# Antibody side chains against a PadR-like regulator

The target is a PadR-like family transcriptional regulator from Alphaproteobacteria. Its site spans two helical stretches, one carrying M19 and I20 and the other running from G83 to D97, together with neighbouring strand and loop residues such as H22, S61 and T82.

Target sequence: MSKIPELTTAEQQTLLAIMIQHPNAYGVSIRDEIKKRTDREYSFGSIYAVLERLEDRGLISSREGEATAARGGRKKQYFAITGPGQLALQASLRALDAMRDGLEIEGASA

Starting antibody Fv: VH: QVQLQESGPGLVKPSETLSLTCTVSGFSASSYIWHWVRQAPGKGLEWLGVILLLGITAYNTPFTSRLTISVDTSKNQFSLKLSSVTAADTAVYYCARQDDSSFDHWGQGTLVTVSS VL: EIVLTQSPDFQSVTPKEKVTITCRASQSVESSLHWYQQKPDQSPKLLIKHASELASGIPSRFSGSGSGTDFTLTINSLEAEDAATYYCQQDFLFPWTFGQGTKLEIK

Co-folded model of the target and the binder:
Amino acid sequence: MSKIPELTTAEQQTLLAIMIQHPNAYGVSIRDEIKKRTDREYSFGSIYAVLERLEDRGLISSREGEATAARGGRKKQYFAITGPGQLALQASLRALDAMRDGLEIEGASA
Amino acid sequence: QVQLQESGPGLVKPSETLSLTCTVSGFSASSYIWHWVRQAPGKGLEWLGVILLLGITAYNTPFTSRLTISVDTSKNQFSLKLSSVTAADTAVYYCARQDDSSFDHWGQGTLVTVSS
Amino acid sequence: EIVLTQSPDFQSVTPKEKVTITCRASQSVESSLHWYQQKPDQSPKLLIKHASELASGIPSRFSGSGSGTDFTLTINSLEAEDAATYYCQQDFLFPWTFGQGTKLEIK
Repeated sequence: MSKIPELTTAEQQTLLAIMIQHPNAYGVSIRDEIKKRTDREYSFGSIYAVLERLEDRGLISSREGEATAARGGRKKQYFAITGPGQLALQASLRALDAMRDGLEIEGASA
Repeated sequence: QVQLQESGPGLVKPSETLSLTCTVSGFSASSYIWHWVRQAPGKGLEWLGVILLLGITAYNTPFTSRLTISVDTSKNQFSLKLSSVTAADTAVYYCARQDDSSFDHWGQGTLVTVSS
Repeated sequence: EIVLTQSPDFQSVTPKEKVTITCRASQSVESSLHWYQQKPDQSPKLLIKHASELASGIPSRFSGSGSGTDFTLTINSLEAEDAATYYCQQDFLFPWTFGQGTKLEIK
């Protein structure tokens, strides 16, 4: 019913990793960025499933790059967030910020 | 009511740094995506760059080495710095808000002339 | 980058005529294409968003259509205040780009 799709946690993290690594985000680097920042280790299968769903929904776009030995000679796919993807991510972040509004954690200063 | 106002020097010498500030009123600068766009006299609109949610920036290709966009949330302000300017950088500079997929609010624009 | 090419660059028009301006993208931008009006010495004003959605406060004589690579802005019955430069803009992929502009003047 909503014009702006809801995002799972893995989808939010994947979109953020793509933005952090712009313009050179690819599957391995996306997984590694999420692991580095959150300690959450997704399988490559999970990351590519998320990437496929995001692309099918028009939230990211892909382009082919050079093949590398690290990928067994296969061409590397680079990903970029689209305008619709940024709107979906903004909606998710704003919703979290709204839930945090007025929340104070005593003793958190310093 | 959202209001955007560009401010900064109207005249900058070649090779120096052009520095502008956009002051936001009516909304928190952290709640939206903010852009800089310019228009040389008699020419079309040229997108310069954006500061996204979480403070991540993206710049148009010709400007990647010279342009810095930053945000100061405590002052509700965005800044643009363009280094090593030439006469080709003479333009009206606009700040603009993105709320949806479009620029729904624009500042008044400020003319910056690059001249000796 | 996605290049937006507008046609025509300039048009001299008579009041009450139907005016059509086109914008062609070098690759699909889906519906992420917007139209702006700019009068001399003024900031741009949003007319149409998402290819066909009229912005708040814009007269119904303005309309937009298209998707993918081919887009049209239509003014059904031109009024004198519609003399301006019109720009299309895409926000599908970085860098965001504008068309070169279409200037309309009244005969």

Residues are numbered sequentially along each chain, not by an antibody numbering scheme. All structures and binding effects here are model predictions, and experiments might show otherwise.

At the start, heavy-chain CDR-H2 lies against target M19, Q86, Q90 and L93, while light-chain CDR-L3 meets target S61, T82, G83 and Q86. Each trial makes one or two swaps in the parent sequence, meaning the best design so far, and is judged against it.

## CDR-H2 and CDR-L3 around target M19 and Q86

Problem 1. Classify heavy-chain L52Y with light-chain D91S: stronger binder, weaker binder or no change?

Solution. A far stronger binder, by prediction. Heavy-chain Y52 keeps the leucine's contacts with target M19 and Q86 and adds a hydrogen bond to Q86, although heavy-chain L53 loses touch with target Q90. Light-chain position 91 only grazes target G83, before and after. Tyrosine plausibly suits this mixed surface, offering a ring to the methionine and a hydroxyl to the glutamine, but the paired swaps share the credit. Both enter the parent sequence.

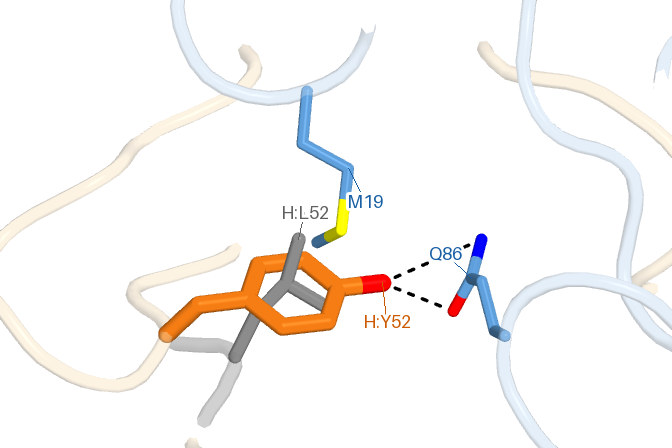
Heavy-chain L52Y beside target M19 and Q86, with the old side chain gray, the new one orange and target residues blue. In every panel, a dashed line is a polar contact in that particular model; the description keeps to bonds found in a majority of the models.

Problem 2. Does light-chain F94N improve affinity for the target?

Solution. No, predicted affinity drops sharply. Light-chain F94 rests against target H22 in the parent sequence, whereas the variant cannot be placed reliably on the target. A small polar amide probably cannot replace the broad face of an aromatic ring. The swap is dropped.

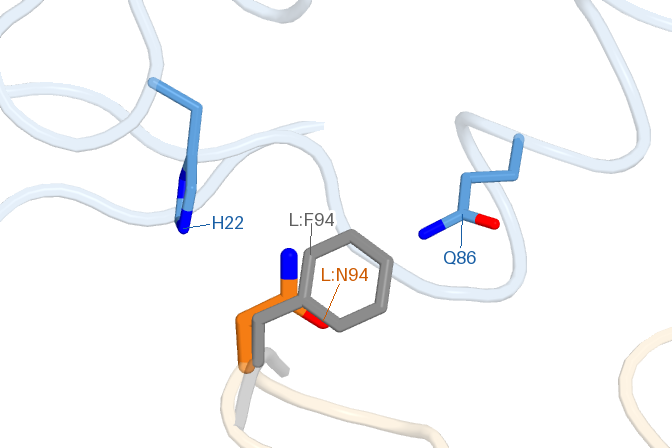
Light-chain F94N, laid onto the parent's pose, with target H22 and Q86.

Problem 3. Do heavy-chain I56R and light-chain W96G weaken or strengthen the antibody's grip?

Solution. They greatly weaken the modelled grip and are set aside. In the parent sequence, heavy-chain I56 covers target M19 and I20, and light-chain W96 brushes target Q86. The variant has no dependable bound structure. Arginine brings charge to a nonpolar patch, and glycine removes a ring that may support CDR-L3, so either could be responsible.

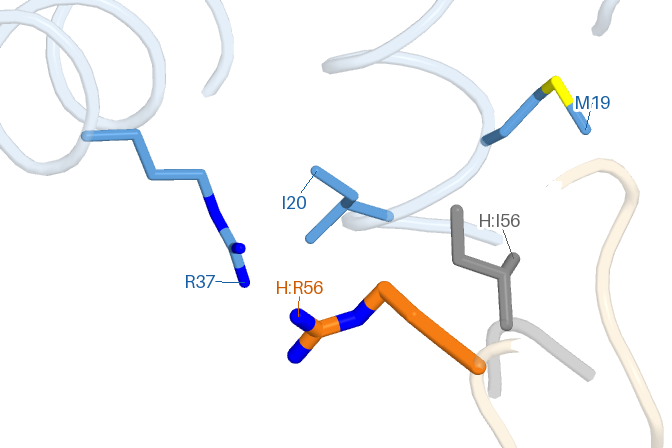
Heavy-chain I56R with target M19, I20 and R37.

Problem 4. A colleague thinks the heavy-chain Y52D variant binds more poorly than the parent sequence. Is that so?

Solution. Yes, it is predicted to bind far more poorly. Heavy-chain Y52 contacts target M19 and Q86 and hydrogen-bonds to the latter, while the aspartate variant finds no convincing placement. Aspartate can accept hydrogen bonds, but it is probably too short, and its charge ill suited to lying against methionine. The tyrosine stays.

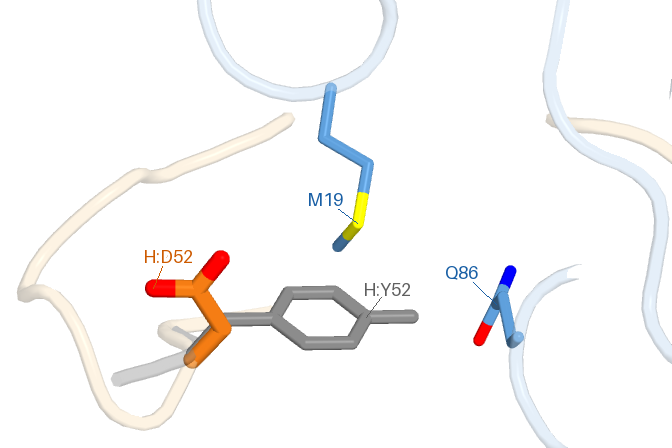
Heavy-chain Y52D, laid onto the parent's pose, with target M19 and Q86.

## CDR-L1 and the start of the target helix

Problem 5. Suppose the parent sequence acquires light-chain S32Y. Which way does binding move?

Solution. Upward, the prediction says. The serine merely skims target P84, whereas tyrosine lies across target G83, P84 and L87. Glycine leaves the helix backbone exposed, and proline and leucine add nonpolar surface, which plausibly makes a good seat for a flat ring. Elsewhere, heavy-chain I33, L53 and D100 gain contacts with target Q90, L93 and L87, respectively, while light-chain L93 leaves target S61. The swap is carried forward.

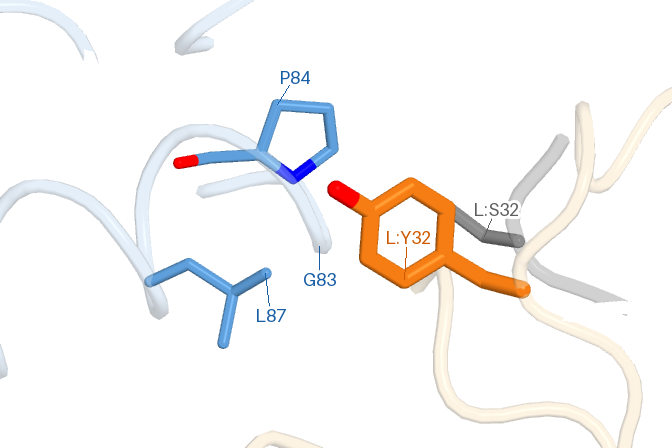
Light-chain S32Y with target G83, P84 and L87.

Problem 6. Predict the direction in which light-chain Y32H shifts affinity.

Solution. Downward, with a large expected loss. The tyrosine's fit over target G83, P84 and L87 gives way to an uncertain binding arrangement. Histidine is aromatic too, but smaller and more polar, which suggests that a ring alone is not enough in this parent sequence. The swap is not kept.

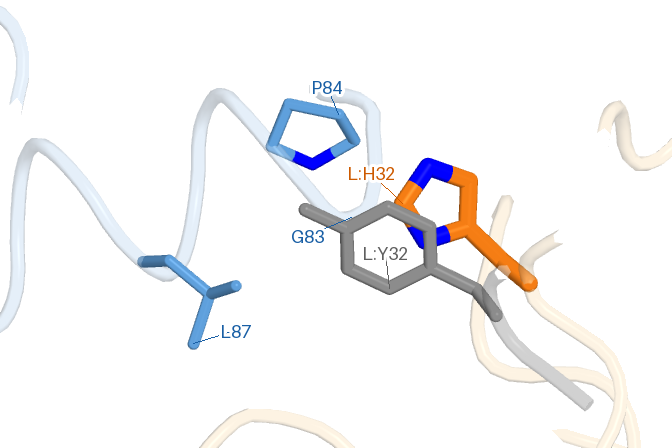
Light-chain Y32H with target G83, P84 and L87.

## Both chains across target M19, H22 and P84

Problem 7. Does heavy-chain Y52F with light-chain L93N belong among the stronger, weaker or unchanged binders?

Solution. Among the much weaker ones, as computed, so neither swap is kept. In the parent sequence, heavy-chain Y52 meets target M19 and light-chain L93 meets target T82. The variant's contacts are too uncertain to describe. It lacks both a hydroxyl and a nonpolar leucine, and the trial cannot separate their costs.

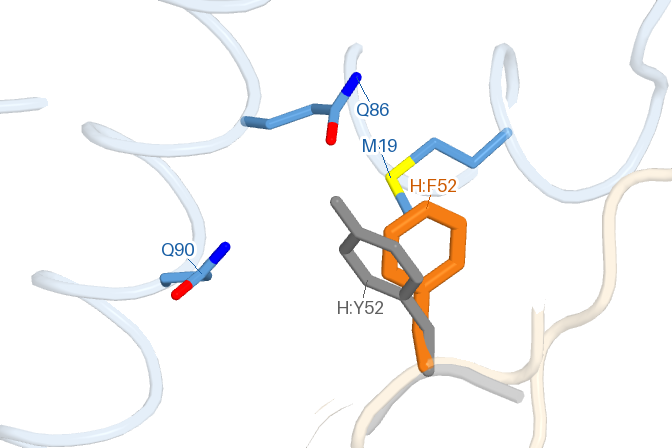
Heavy-chain Y52F with target M19, Q86 and Q90.

Problem 8. Is affinity improved by heavy-chain Y52L with light-chain F94T?

Solution. No, modelled affinity falls steeply, and the parent sequence stands. The swaps remove one ring from target M19 and another from target H22, I81 and Q86, and no trustworthy complex emerges. The smaller side chains probably leave these surfaces poorly covered, consistent with the earlier single swaps at both positions.

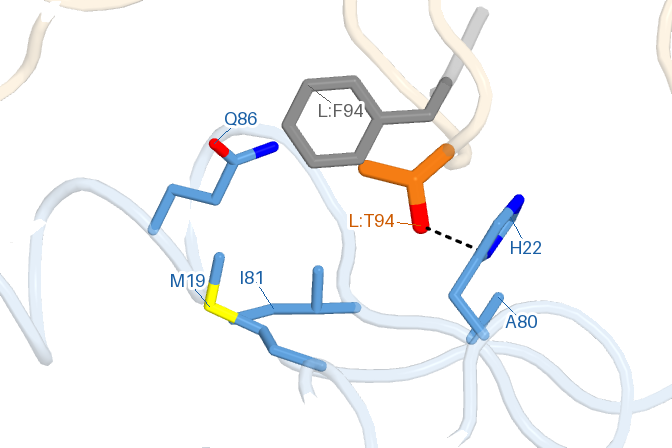
Light-chain F94T with target M19, H22, A80, I81 and Q86.

Problem 9. Does heavy-chain I56V with light-chain E30R tighten or loosen the hold on the target?

Solution. It loosens the predicted hold considerably, and the pair is dropped. Heavy-chain V56 still touches target M19 and I20, as isoleucine does. Light-chain R30 grazes target P84, like the glutamate, and also brushes target G58. These contacts do not explain the loss, though valine's smaller volume or the charge reversal might contribute.

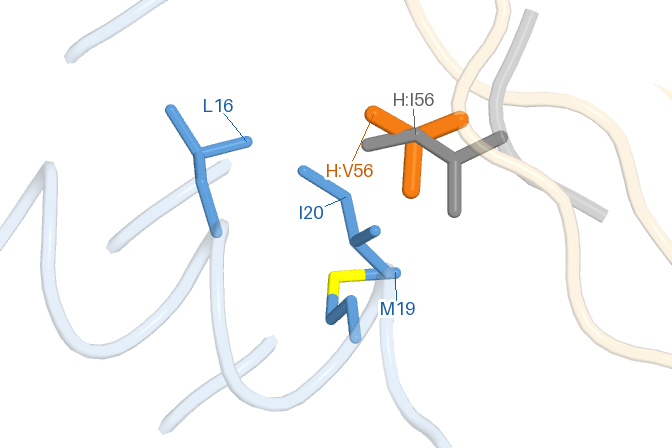
Heavy-chain I56V with target L16, M19 and I20.

Problem 10. Is a colleague justified in expecting poorer binding from heavy-chain Y52N with light-chain E30S?

Solution. Yes, computed binding is far poorer, and neither swap is retained. The variant has no well-defined position on the target. Heavy-chain Y52 sits against target M19, while light-chain E30 hardly reaches target P84, so the missing ring is the likelier cause. A role for the glutamate cannot be excluded.

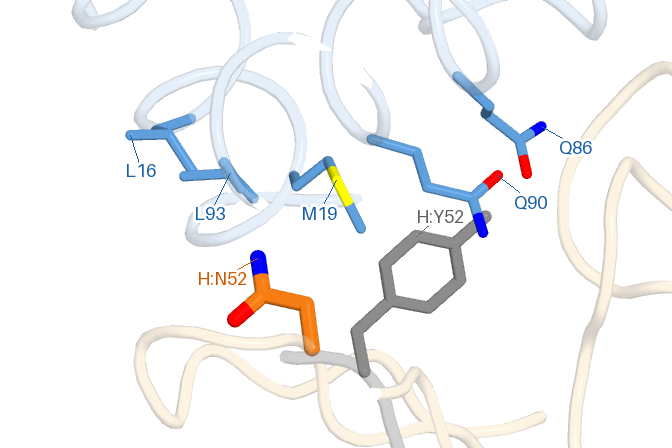
Heavy-chain Y52N with target L16, M19, Q86, Q90 and L93.

Problem 11. If the parent sequence takes on light-chain Y32D, where does binding go?

Solution. Far downward, in the model. The ring covering target G83, P84 and L87 is gone, and no reliable complex is found. A short carboxylate is probably a poor substitute on this nonpolar surface, and the rest of this parent sequence apparently cannot make up the difference. The tyrosine is retained.

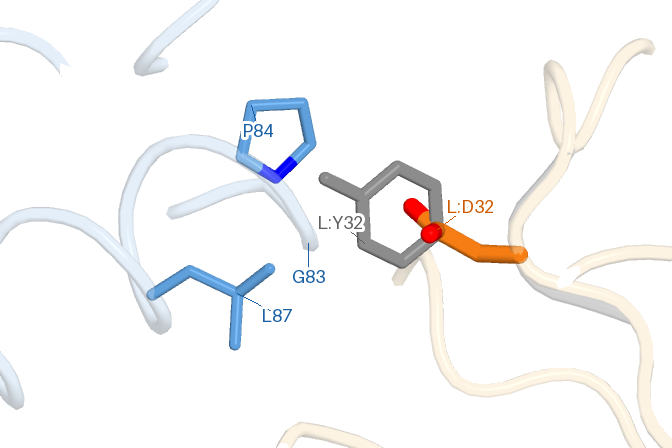
Light-chain Y32D, laid onto the parent's pose, with target G83, P84 and L87.

Problem 12. Predict how heavy-chain I56V with light-chain F94L shifts affinity.

Solution. Expected affinity drops a long way, so the parent sequence is unchanged. Heavy-chain V56 keeps the contacts with target M19 and I20, and heavy-chain Y52 gains one with target Q86. Light-chain L94, however, holds only target H22, giving up I81 and Q86. Leucine seems to lack the ring's reach, although the valine, also present in trial 9, may share the blame.

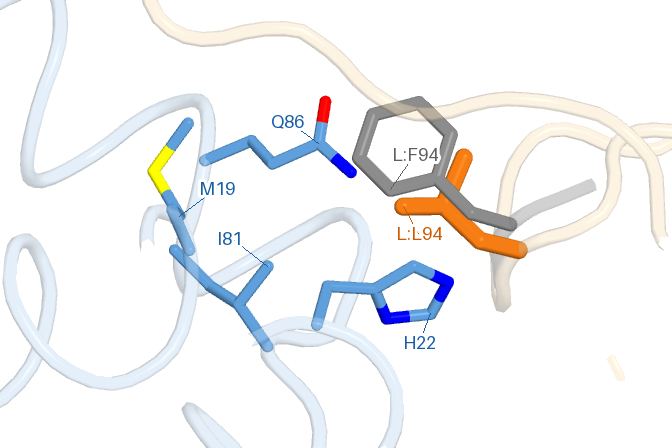
Light-chain F94L with target M19, H22, I81 and Q86.

Problem 13. Sort heavy-chain Y52F with light-chain F94K: stronger, weaker or no change?

Solution. Much weaker, according to the prediction, and the pair is discarded. The variant cannot be positioned with confidence. Lysine puts a flexible, charged side chain where a ring meets target H22, I81 and Q86, a likely mismatch. Heavy-chain F52 keeps a ring that could meet target M19, and the cost of its missing hydroxyl again cannot be isolated.

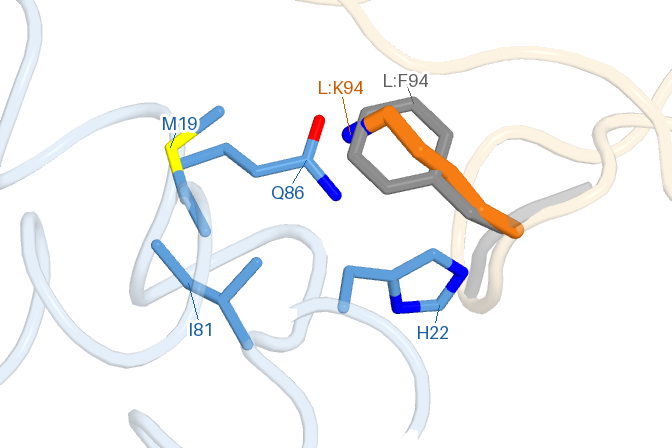
Light-chain F94K, laid onto the parent's pose, with target M19, H22, I81 and Q86.

Problem 14. Do heavy-chain I56L and light-chain L93Y raise affinity?

Solution. No, they lower predicted affinity markedly and are left behind. In the parent sequence, heavy-chain I56 fits against target M19 and I20, and light-chain L93 against target T82. The variant yields no clear binding mode. Shape may be the difficulty, since leucine branches differently from isoleucine and tyrosine is bulkier than leucine.

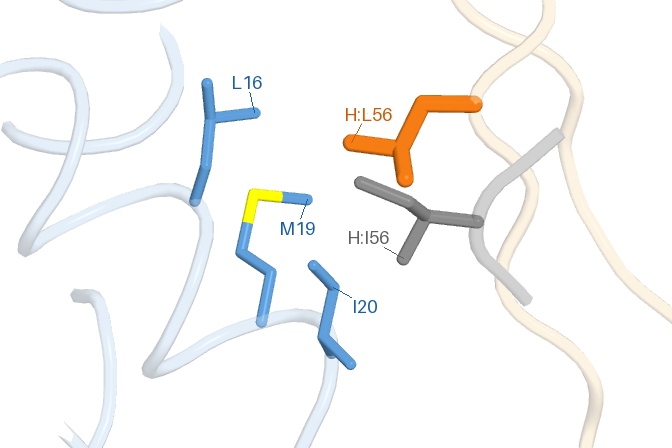
Heavy-chain I56L with target L16, M19 and I20.

## Target H22 and the stretch from T82 to R94

Problem 15. Is the grip weakened or strengthened by heavy-chain A58I with light-chain F92Y?

Solution. The modelled grip is strengthened, and both swaps join the parent sequence. Heavy-chain A58 makes no lasting target contact, but the longer isoleucine reaches target H22, which light-chain F94 now releases. Light-chain Y92 preserves the phenylalanine's contacts with target T82 and P84 and its backbone-to-backbone hydrogen bond with target G83. It also adds a hydrogen bond, involving backbone, to target Q86. Either gain could account for the result.

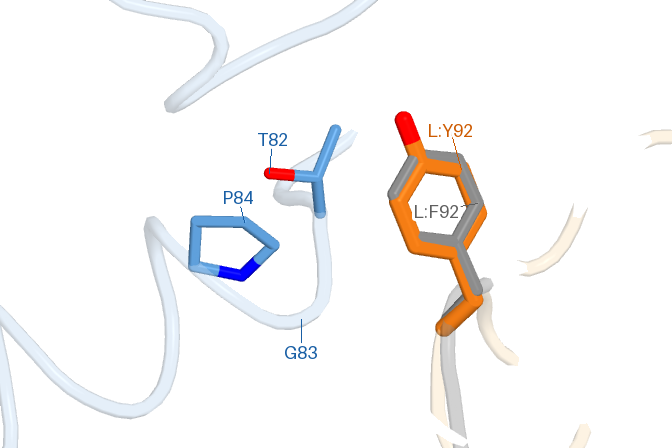
Light-chain F92Y with target T82, G83 and P84.

Problem 16. A colleague suspects that light-chain Y32D with light-chain Y92F binds more poorly than the parent sequence. Do you agree?

Solution. No, predicted binding is comparable, and the parent sequence stays as it is. Light-chain Y32 covers target M1, G83, P84 and L87, whereas aspartate only skims G83 and P84. Light-chain F92 loses the hydrogen bond to target Q86 but keeps its other contacts. These losses do not explain the level result.

The comparison with trial 11 helps, because the two variants differ only in heavy-chain A58I and this one fares much better. The isoleucine against target H22 therefore appears to make the interface less dependent on light-chain Y32.

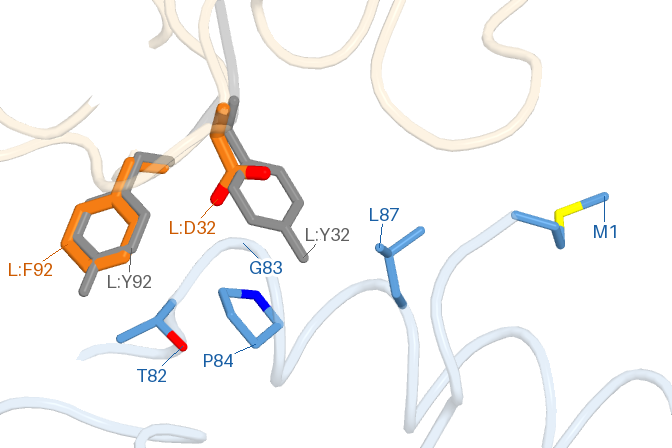
Light-chain Y92F and Y32D with target M1, T82, G83, P84 and L87.

Problem 17. Imagine adding heavy-chain L53S and light-chain Y92T to the parent sequence. Which way does binding move?

Solution. Steeply downward, as modelled, so neither is adopted. Heavy-chain L53 lies on target Q90 and L93, and light-chain Y92 on target T82 and P84. With both shortened, the antibody finds no dependable placement. Threonine could in principle keep the backbone hydrogen bond to target G83, so lost side-chain packing at either position is the likelier explanation.

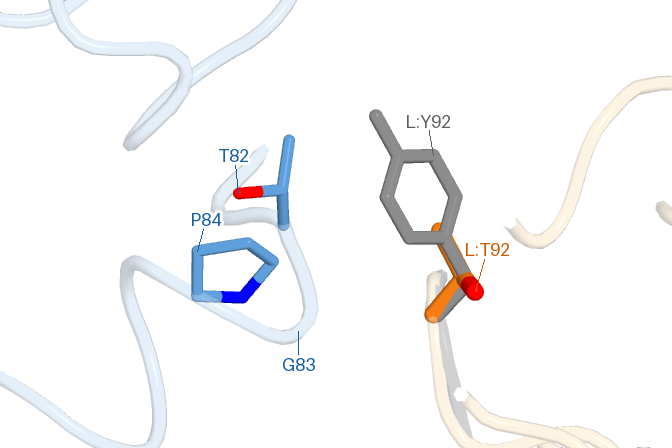
Light-chain Y92T, laid onto the parent's pose, with target T82, G83 and P84.

Problem 18. Predict the shift in affinity from heavy-chain Y32R with heavy-chain I58T.

Solution. Computed affinity falls greatly, and the pair is dropped. Heavy-chain Y32 only brushes target R94, and arginine there brings two positive charges close together, probably causing repulsion. Heavy-chain T58 keeps the contact with target H22 and adds a hydrogen bond to the backbone of target M19, while light-chain F94 regains target H22. However, heavy-chain Y52 loses its hydrogen bonds to target Q90 and the Q86 backbone, and heavy-chain L53 parts from target Q90. The gains seem unable to offset these costs, and neither swap can be blamed alone.

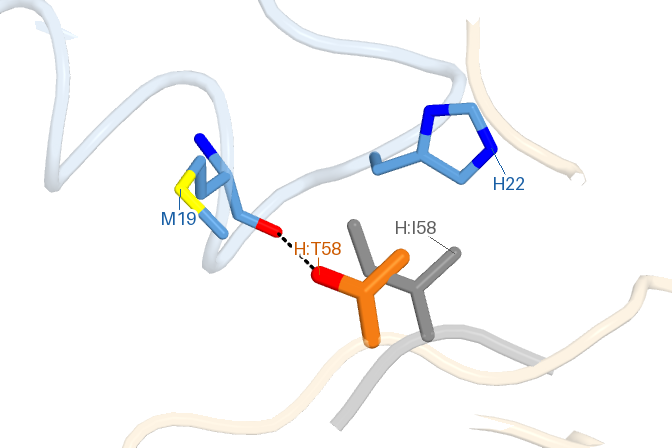
Heavy-chain I58T with target M19 and H22.

## The whole interface

The best design comes from trial 15 and is predicted to bind far better than the start. It carries heavy-chain L52Y and A58I, and light-chain S32Y, D91S and F92Y.

Its sequence: VH: QVQLQESGPGLVKPSETLSLTCTVSGFSASSYIWHWVRQAPGKGLEWLGVIYLLGITIYNTPFTSRLTISVDTSKNQFSLKLSSVTAADTAVYYCARQDDSSFDHWGQGTLVTVSS VL: EIVLTQSPDFQSVTPKEKVTITCRASQSVESYLHWYQQKPDQSPKLLIKHASELASGIPSRFSGSGSGTDFTLTINSLEAEDAATYYCQQSYLFPWTFGQGTKLEIK

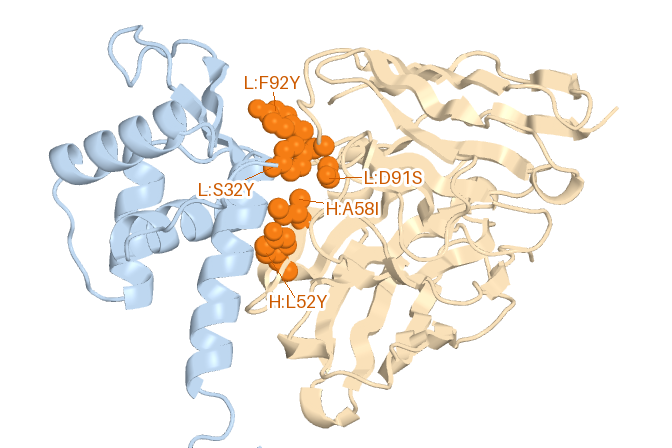
The whole final complex, with the target pale blue, the antibody pale orange and the side chains that differ from the start as orange spheres.

The predictions favor a largely nonpolar CDR-H2. Heavy-chain L53 and L54 cover target L93, heavy-chain I56 covers target M19 and I20, and heavy-chain I58 reaches target H22. Among them, heavy-chain Y52 combines a ring against target M19 with hydrogen bonds to target Q90 and the Q86 backbone. Heavy-chain Q98 and D100 also hydrogen-bond to target Q90.

On the light chain, the predictions favor aromatic rings. Light-chain F94 spans target M19, I81 and Q86, and tyrosine or phenylalanine at light-chain position 92 covers target T82 and P84 while its backbone bonds to target G83. Light-chain Y32 suits the surface around target P84 and L87, though it seems less necessary once heavy-chain I58 is present.

They argue against small polar or charged replacements for heavy-chain Y52 and light-chain F94. Less certainly, because those swaps come in pairs, they also argue against reshaping heavy-chain I56 or light-chain L93, shortening heavy-chain L53 or light-chain Y92, and placing a positive charge beside target R94.